# Mutating a minibinder against a Nocardia Hsp90 ATPase activator homologue

The target is the Activator of Hsp90 ATPase homologue 1/2-like C-terminal domain-containing protein from Nocardia.

Target sequence: MSTMSILGEVRPEHDPDAGGERVLLHYLRSYKQPVLDVWSACTARDQLARWFGVVSGGNGNLGVDPLDGPVPGPVAVRVEHCVAPHELVAHVDGELIEVRLEQVGVLTNLELVRRHLCPADAPAVGPRWQYLLDRLTAYLEGTPLPSWSAYPKPADEYR

Starting binder sequence: MKFEDLSEETKKKIKFVKKVVQRMIRRLKKGRKITKAMKEELKMILEALNEEEYKIALEAIEELIKKN

Structure prediction before any mutation:
Amino acid sequence: MSTMSILGEVRPEHDPDAGGERVLLHYLRSYKQPVLDVWSACTARDQLARWFGVVSGGNGNLGVDPLDGPVPGPVAVRVEHCVAPHELVAHVDGELIEVRLEQVGVLTNLELVRRHLCPADAPAVGPRWQYLLDRLTAYLEGTPLPSWSAYPKPADEYR
Amino acid sequence: MKFEDLSEETKKKIKFVKKVVQRMIRRLKKGRKITKAMKEELKMILEALNEEEYKIALEAIEELIKKN
């Protein structure tokens, strides 16, 4: 059978302001591409249009028309923090994500964190971000992009 | 050689190996399997190391396994 994609991890999240339990999703990826190329893939509009979506707007308040995925229409993206080529913090359709890149030798390490998740939502949300990262990986490697409709959605792995 | 005596570049490499292995350990503690994709990711990371870095990484992995 085909190899399952690299899974994210559900971790407890400490939130002193929350009245209930919160979790985060944590993803790790390593790429043979240089950090500037990975950063450009994540931030340059012409590259995002090839794997993620068509970007409009500016000054950190963006609309994105996804190329593929569970959301059929435009997504609001608000960039909270951006330190090229290492750190991006953004709200994607209201979901807070943090991305960190680090060049270590010949590899670029990517860390993505989806914060402030109700544990009951992790089985649905986890496969979505896993899928998006698999599209990024395919784009960087020049291989066919996975489609959402055919994507294995391992909800139980995020429980 | 002690961890603090390593170059900053080598420390970063060892730290990332440890992150990946600790994720595998946590997964095993939850009664889950280590997937082929996870094994191949670790293999790629280890193969990017030179001979000395690889030895240090293996020692760090052994220490993590002993602690868990």
């Amino acid at each position: 059978m085909s190899t399952m994609s690299i899974l994210g991890e559900v971790r407890p999240e400490h939130d002193p302001d929350a009245g209930g339990e919160r979790v985060l999703l944590h993803y790790l990826r390593s790429y043979k591409q240089p950090v500037l190329d990975v950063w450009s893939a994540c931030t340059a509009r012409d590259q995002l249009a090839r794997w993620f979506g068509v970007v409009s707007g500016g000054n950190g308040n963006l609309g994105v028309d996804p190329l593929d995925g569970p959301v059929p229409g435009p997504v609001a993206v608000r960039v909270e923090h951006c330190v090229a080529p290492h750190e991006l913090v953004a709200h994607v359709d209201g979901e807070l994500i943090e991305v960190r890149l680090e060049q270590v030798g010949v590899l670029t390490n990517l860390e993505l964190v989806r914060r402030h998740l109700c544990p009951a939502d992790a089985p649905a949300v986890g496969p979505r971000w896993q899928y998006l990262l698999d599209r990024l990986t395919a784009y960087l490697e020049g291989t066919p992009l996975p489609s959402w409709s055919a994507y294995p959605k391992p909800a139980d792995e995020y429980r | 050689m002690k961890f603090e005596d390593l170059s900053e570049e080598t420390k970063k490499k060892i730290k990332f190996v440890k992150k990946v292995v600790q994720r595998m350990i946590r997964r095993l503690k939850k009664g889950r399997k280590i997937t082929k994709a996870m094994k191949e990711e670790l293999k790629m990371i280890l193969e990017a190391l030179n001979e000395e870095e690889y030895k240090i990484a293996l020692e760090a992995i052994e220490e993590l396994i002993k602690k868990n």

All structures and outcomes described here are computed predictions, and none has been measured in an experiment.

## 1. F16->I/R26->L/A48->H

F16->I/R26->L/A48->H leaves predicted binding about the same, so the starting design remains the reference, the best design so far. On the binder's first helix, I16 keeps target N109 and trades L28 for V104. L26 gives up a salt bridge with target E9 but also escapes the like charge of target R11, effects that may cancel. On the second helix, H48 reaches target V106 as well as L107.

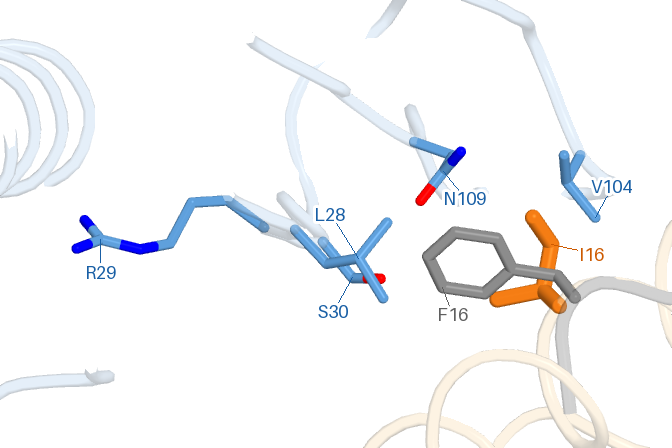
F16->I, with the old side chain in gray, the new one in orange, and target residues including L28, V104 and N109 in blue. Each close-up shows one of several predicted models, with close polar atoms joined by dashes; only those that persist from model to model count as bonds in the text.

## 2. K19->P/E41->A

The K19->P/E41->A variant is predicted to bind much more weakly. Binder position 19 loses its salt bridge with target E111, and proline, lacking a backbone NH, may also disturb the first helix. On the second helix, A41 still rests against target I6 but cannot hydrogen-bond to S30 as the glutamate does. Either mutation could account for the loss.

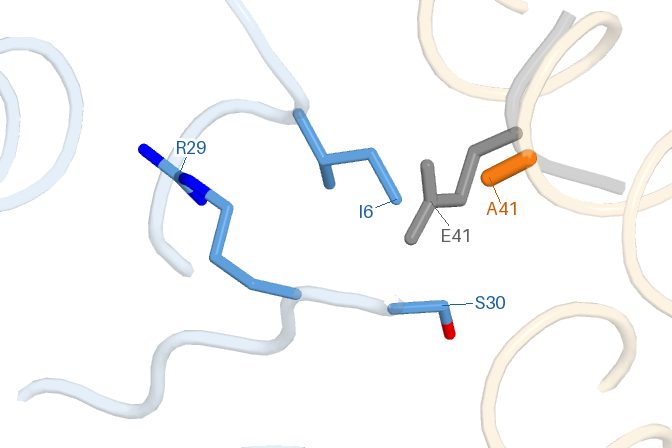
E41->A beside target I6, R29 and S30.

## 3. R27->E/R32->A

R27->E/R32->A is disfavored by the calculation. In the reference, R27 on the first helix and R32 in the following loop form salt bridges with target E157, and R32 also hydrogen-bonds to the backbone of target D156 and R159. A32 scarcely reaches this region, while E27 puts negative charge near target E9 and E157, probably a poor match for so acidic a surface.

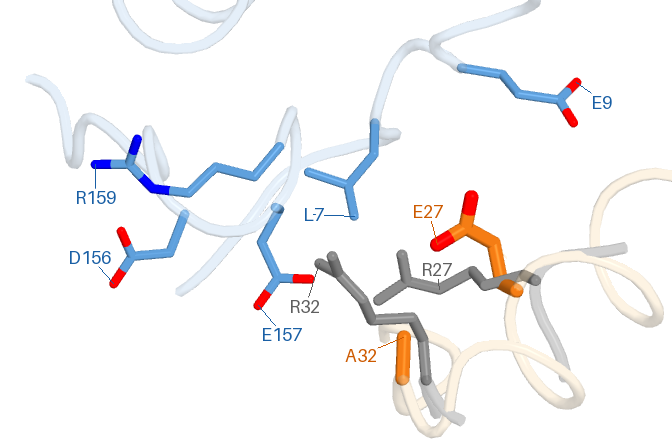
R32->A and R27->E with target E9, D156, E157 and R159.

## 4. K13->R/K19->Y

K13->R/K19->Y brings a large predicted loss. On the first helix, R13 lies against target V104 just as the lysine does. Y19 replaces the salt bridge to target E111 with hydrogen bonds to E111 and H26, and packs against H26 and L28. Binder R23 loses its bond to the backbone of target L7, but the contacts do not readily explain so large a drop.

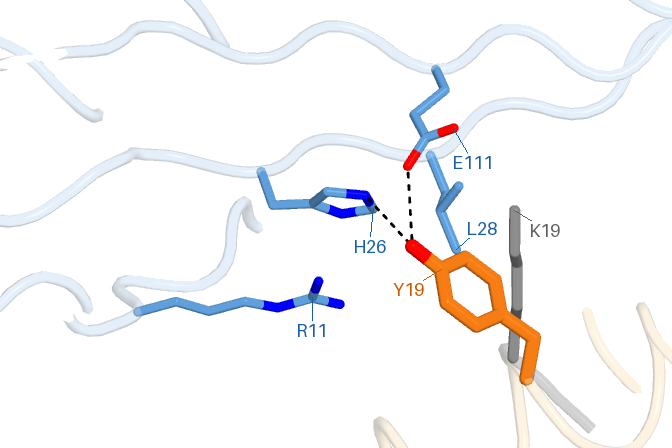
K19->Y among target H26, L28 and E111.

## 5. K36->E/A37->G

With K36->E/A37->G, the binder is predicted to bind more tightly, and this variant becomes the reference. Previously, at the start of the second helix, K36 only grazes target T3 and A37 sits against S5 and I6. Now E36 and G37 form backbone-to-backbone hydrogen bonds with T3. Neighboring binder T35 packs against target M1 and L7 and bonds to the S5 backbone, although binder E41 loses its bond to the target S30 side chain.

Glycine may let the target's N-terminal segment approach closely enough for the backbones to pair, but neither mutation is tested alone.

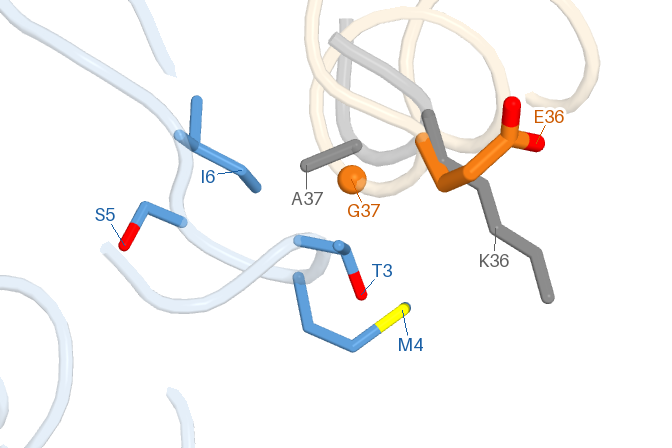
A37->G and K36->E alongside target T3, M4, S5 and I6.

## 6. R27->Y/R32->N

R27->Y/R32->N is predicted to bind worse than the new reference. Y27 packs against target L7 and E157 but has no charge for a salt bridge. The shorter N32 touches E157 without arginine's hydrogen bonds to the target's C-terminal backbone, and binder T35 loses part of its hold on the N-terminal segment. Packing seems a poor substitute for these polar contacts.

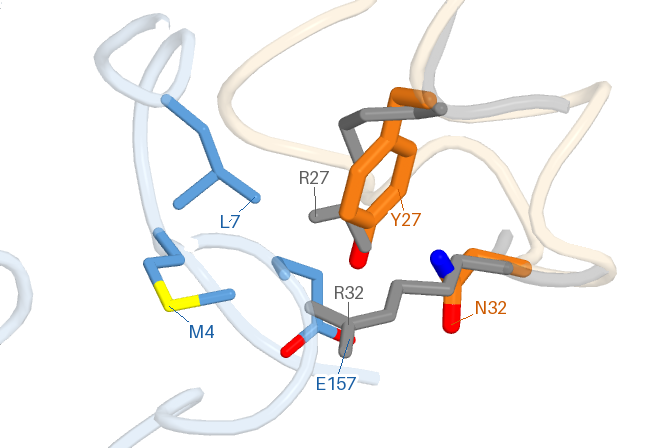
R32->N and R27->Y near target M4, L7 and E157, with the old binder laid onto the new pose.

## 7. E41->G/I45->V

By the model, E41->G/I45->V is less likely to bind. Both mutations shorten side chains on the second helix. G41 loses the hydrogen bond to the target S30 backbone and the packing against I6 and R29, while V45 only skims S30 and L107. The smaller residues probably leave this patch underfilled, and glycine within a helix may also loosen it.

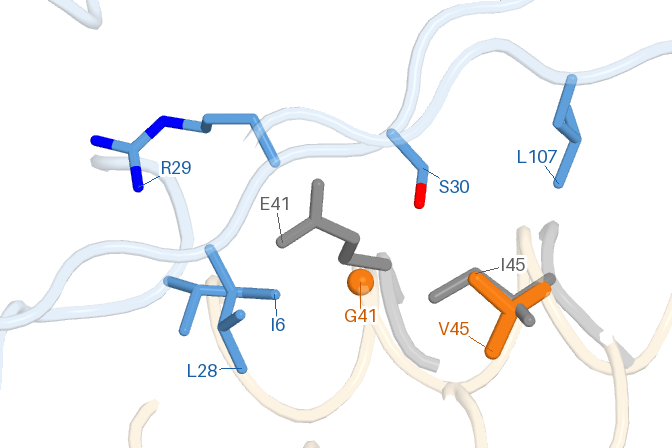
E41->G and I45->V facing target I6, R29, S30 and L107.

## 8. K19->N/R26->I/R27->N

The calculation strongly disfavors K19->N/R26->I/R27->N. In the reference, these first-helix residues form salt bridges with target E111, E9 and E157, respectively. The variant cannot be placed reliably on the target, so its contacts are unknown. Removing so much positive charge at once plausibly weakens attraction to the target's glutamates.

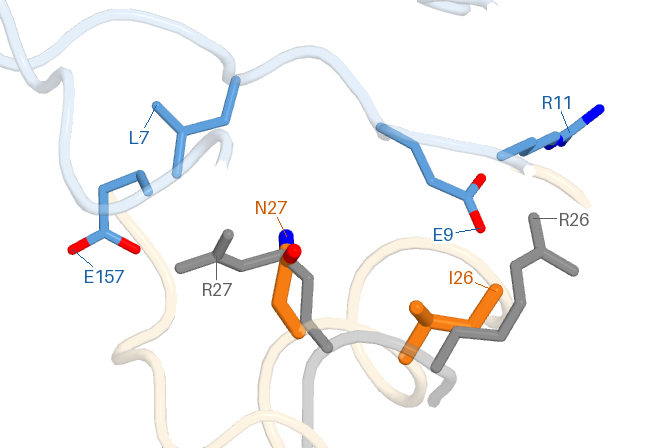
R26->I and R27->N with target L7, E9, R11 and E157.

## 9. G37->Q/E41->N

G37->Q/E41->N gives a predicted loss. Q37 leans on target S5, and the backbone pairing of binder positions 36 and 37 with target T3 disappears, consistent with a side chain at 37 obstructing close approach. However, N41 also loses the bond to the target S30 backbone while keeping I6, so the cost may be shared.

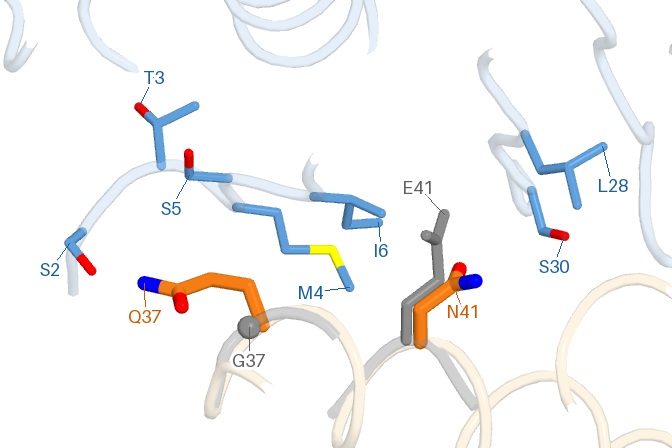
G37->Q and E41->N near target T3, S5, I6 and S30.

## 10. K30->R/E41->R

Predicted binding is essentially unchanged by K30->R/E41->R, and the reference stays. Binder position 30 makes only glancing contact with either side chain. R41 keeps the packing against target I6 and hydrogen-bonds to the backbone of L28 instead of S30. Tolerance of this charge reversal suggests that reaching the target strand with a long polar side chain matters more than charge.

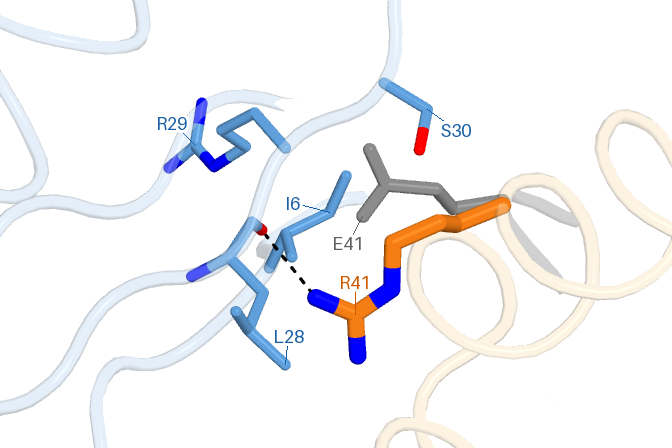
E41->R beside target I6, L28, R29 and S30.

## 11. K12->E/K13->Y

The K12->E/K13->Y variant is predicted to bind more weakly. On the first helix, K12 packs against target V104 and forms a salt bridge with E102, whereas E12 confronts that glutamate with a like charge. Y13 retains target V104 and adds L107. Repulsion at position 12 is a plausible cause, though a cost from the tyrosine cannot be excluded.

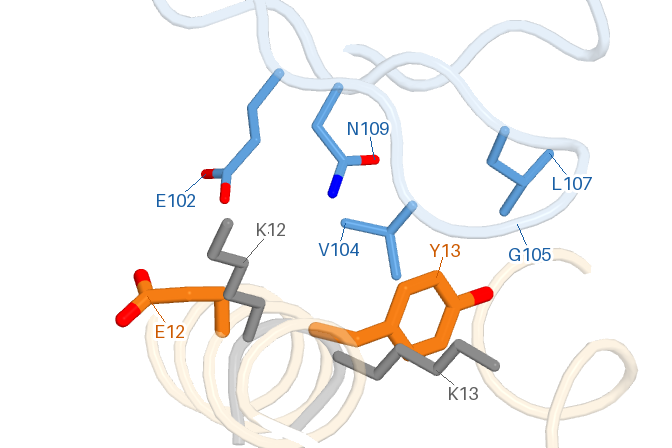
K13->Y and K12->E opposite target E102, V104 and L107.

## 12. R32->I/E40->T

R32->I/E40->T is predicted to bind far worse. In the binder's loop, I32 still touches target E157, but its hydrocarbon side chain cannot hydrogen-bond to the backbone of D156, E157 or R159. On the second helix, T40 loses only a faint contact with target M4. The missing bonds may contribute, as may threonine's modest helix propensity, but the contacts leave the size of the drop unexplained.

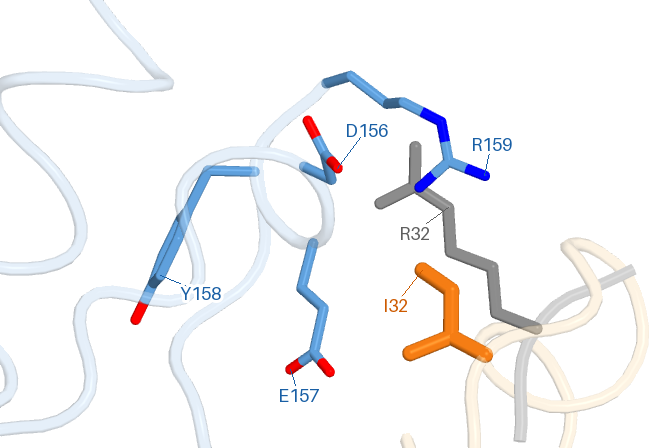
R32->I next to target D156, E157, Y158 and R159.

## 13. R27->K/M38->Y/E41->V

A large predicted loss follows R27->K/M38->Y/E41->V. K27 preserves the salt bridge with target E157 and adds a bond to the G8 backbone. On the second helix, Y38 keeps target I6 but loses L7, and V41 cannot bond to the S30 backbone. The pairing with target T3 also vanishes, suggesting that a bulky ring and a branched valine together fit this region poorly.

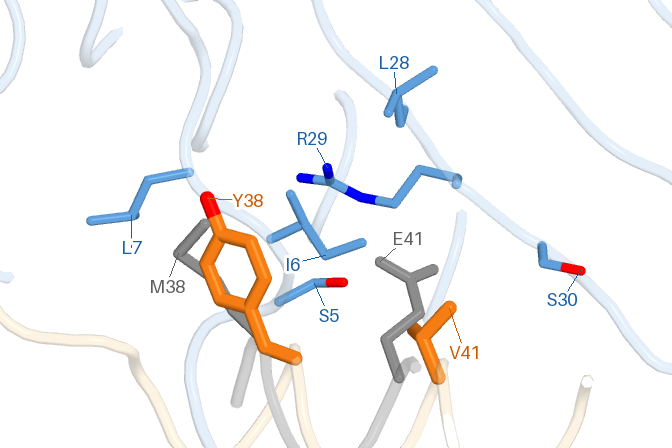
E41->V and M38->Y with target I6, L7, R29 and S30.

## 14. K12->R/K19->E/R23->Q

K12->R/K19->E/R23->Q is neither favored nor disfavored by the calculation and is not carried forward. R12 maintains the salt bridge with target E102. Q23 stays against target E9 and bonds to the backbone of H26 instead of L7. E19 turns the attraction to target E111 into a like-charge encounter. Unless the other mutations compensate, that salt bridge is dispensable, so its loss alone is unlikely to explain the earlier results at position 19.

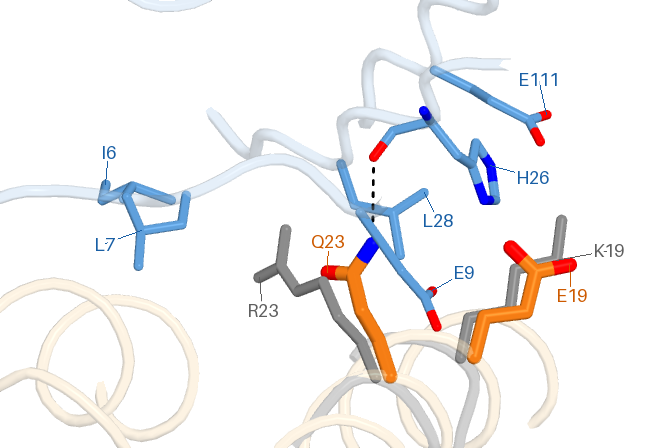
R23->Q and K19->E among target L7, E9, H26 and E111.

## 15. K19->N/R27->K/R32->L

K19->N/R27->K/R32->L is less likely to bind, by the model. N19 loses target E111 and only brushes L28. K27 keeps the salt bridge with target E157 and bonds to the backbone of I6 and G8, while L32 lies against D156 and E157 without hydrogen bonding. Binder T35 also releases target M1 and S5. Retaining positive charge at 27 apparently does not offset these combined changes.

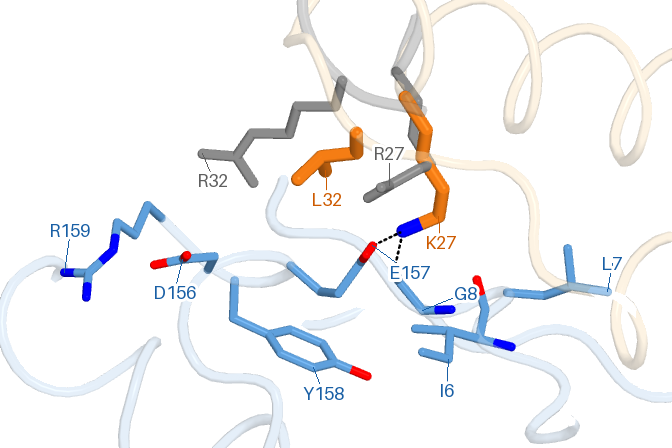
R32->L and R27->K near target I6, G8, D156 and E157.

## 16. F16->W/V20->Y/R23->M

F16->W/V20->Y/R23->M yields a predicted gain and becomes the reference. These positions occupy successive turns of the first helix, facing the target's strands. W16 keeps phenylalanine's packing with target L28 and N109, extends it to E111, and adds hydrogen bonds to S30 and N109. Y20 packs against target L28, which valine hardly reaches. M23 stays on target E9 but gives up L28 and the bond to the L7 backbone.

Larger aromatics probably cover this partly hydrophobic surface better, and tryptophan's ring NH suits its polar neighbors. The gain nevertheless belongs to the mutations as a set.

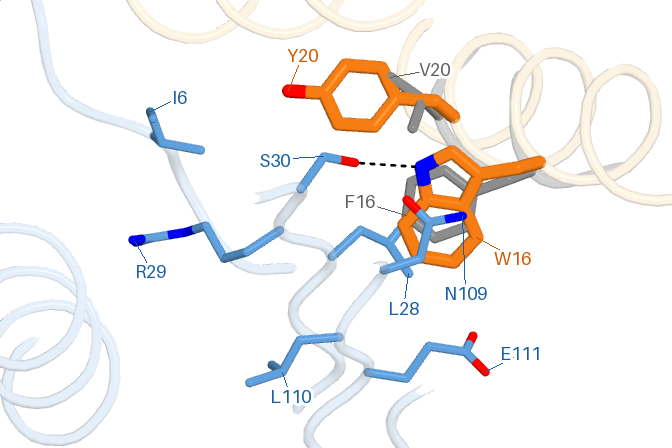
F16->W and V20->Y against target L28, S30, N109 and E111.

## 17. E9->N/M38->E

E9->N/M38->E makes no appreciable difference to predicted binding, so the reference is kept. Binder position 9 remains at the fringe of target V104 and G105. E38 exchanges methionine's packing against target L7 for contact with I6 and a hydrogen bond to the L7 backbone, apparently an even trade.

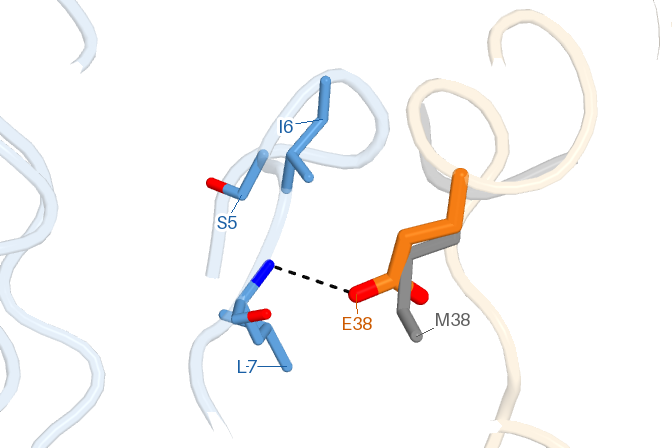
M38->E alongside target S5, I6 and L7.

## 18. R32->E/E36->F

The R32->E/E36->F variant is predicted to bind about as well as the reference and is not adopted. E32 loses the hydrogen bonds to the backbone of target E157 and R159. F36 preserves the backbone pairing with target T3 and adds packing with M4, while binder R27 gains contacts with target L7 and G8. These additions may compensate, or R32 may matter less than the earlier variants suggest.

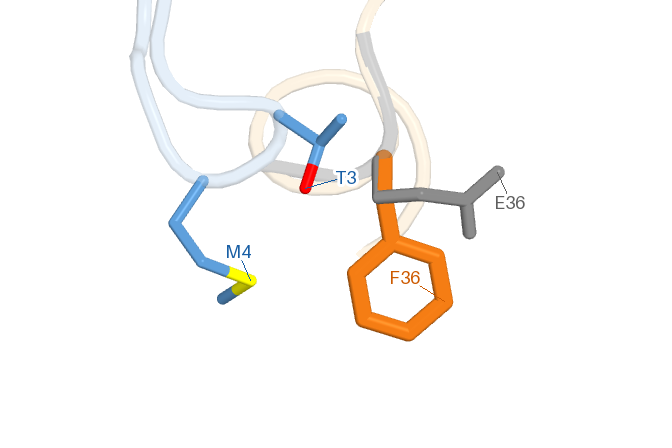
E36->F beside target T3 and M4.

## The final design

The best design overall is variant 16, which carries K36->E/A37->G together with F16->W/V20->Y/R23->M. It is predicted to bind far better than the starting design, and its interface is modelled with confidence.

Final binder sequence: MKFEDLSEETKKKIKWVKKYVQMMIRRLKKGRKITEGMKEELKMILEALNEEEYKIALEAIEELIKKN

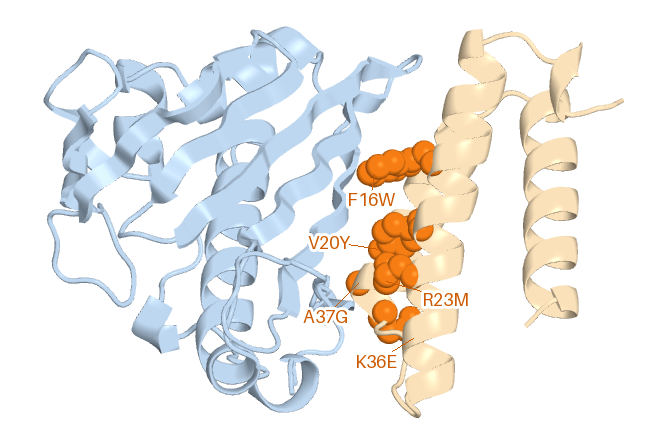
The final complex, with the target in pale blue, the binder in pale orange, and side chains that differ from the start as orange spheres.

## What this target wants from a binder

Because every variant combines mutations, preferences at single positions are inferences. On the binder's first helix, the predictions favor large aromatics at 16 and 20 over target L28, with W16 also hydrogen-bonding to S30 and N109, accompanied by methionine at 23. Around them, they favor positive side chains at 12 and 27, facing target E102 and E157. The salt bridges of binder K19 and R26 appear more negotiable. In the loop, arginine at 32 suits the target's C-terminal backbone, although glutamate is tolerated alongside F36.

On the second helix, the predictions favor glycine at 37, with glutamate or phenylalanine at 36, where the backbone pairs with target T3 and neighboring binder T35 holds the N-terminal segment. Position 41 does best with a long polar side chain, glutamate or arginine, that reaches the target strand's backbone. Binder M44, I45 and A48 complete the packing around target S30, K32 and L107.

The calculation disfavors variants that put acidic residues at 12 or 27, proline or tyrosine at 19, aliphatic residues at 32, or short side chains at 41, as well as the one that strips positive charge from 19, 26 and 27 together.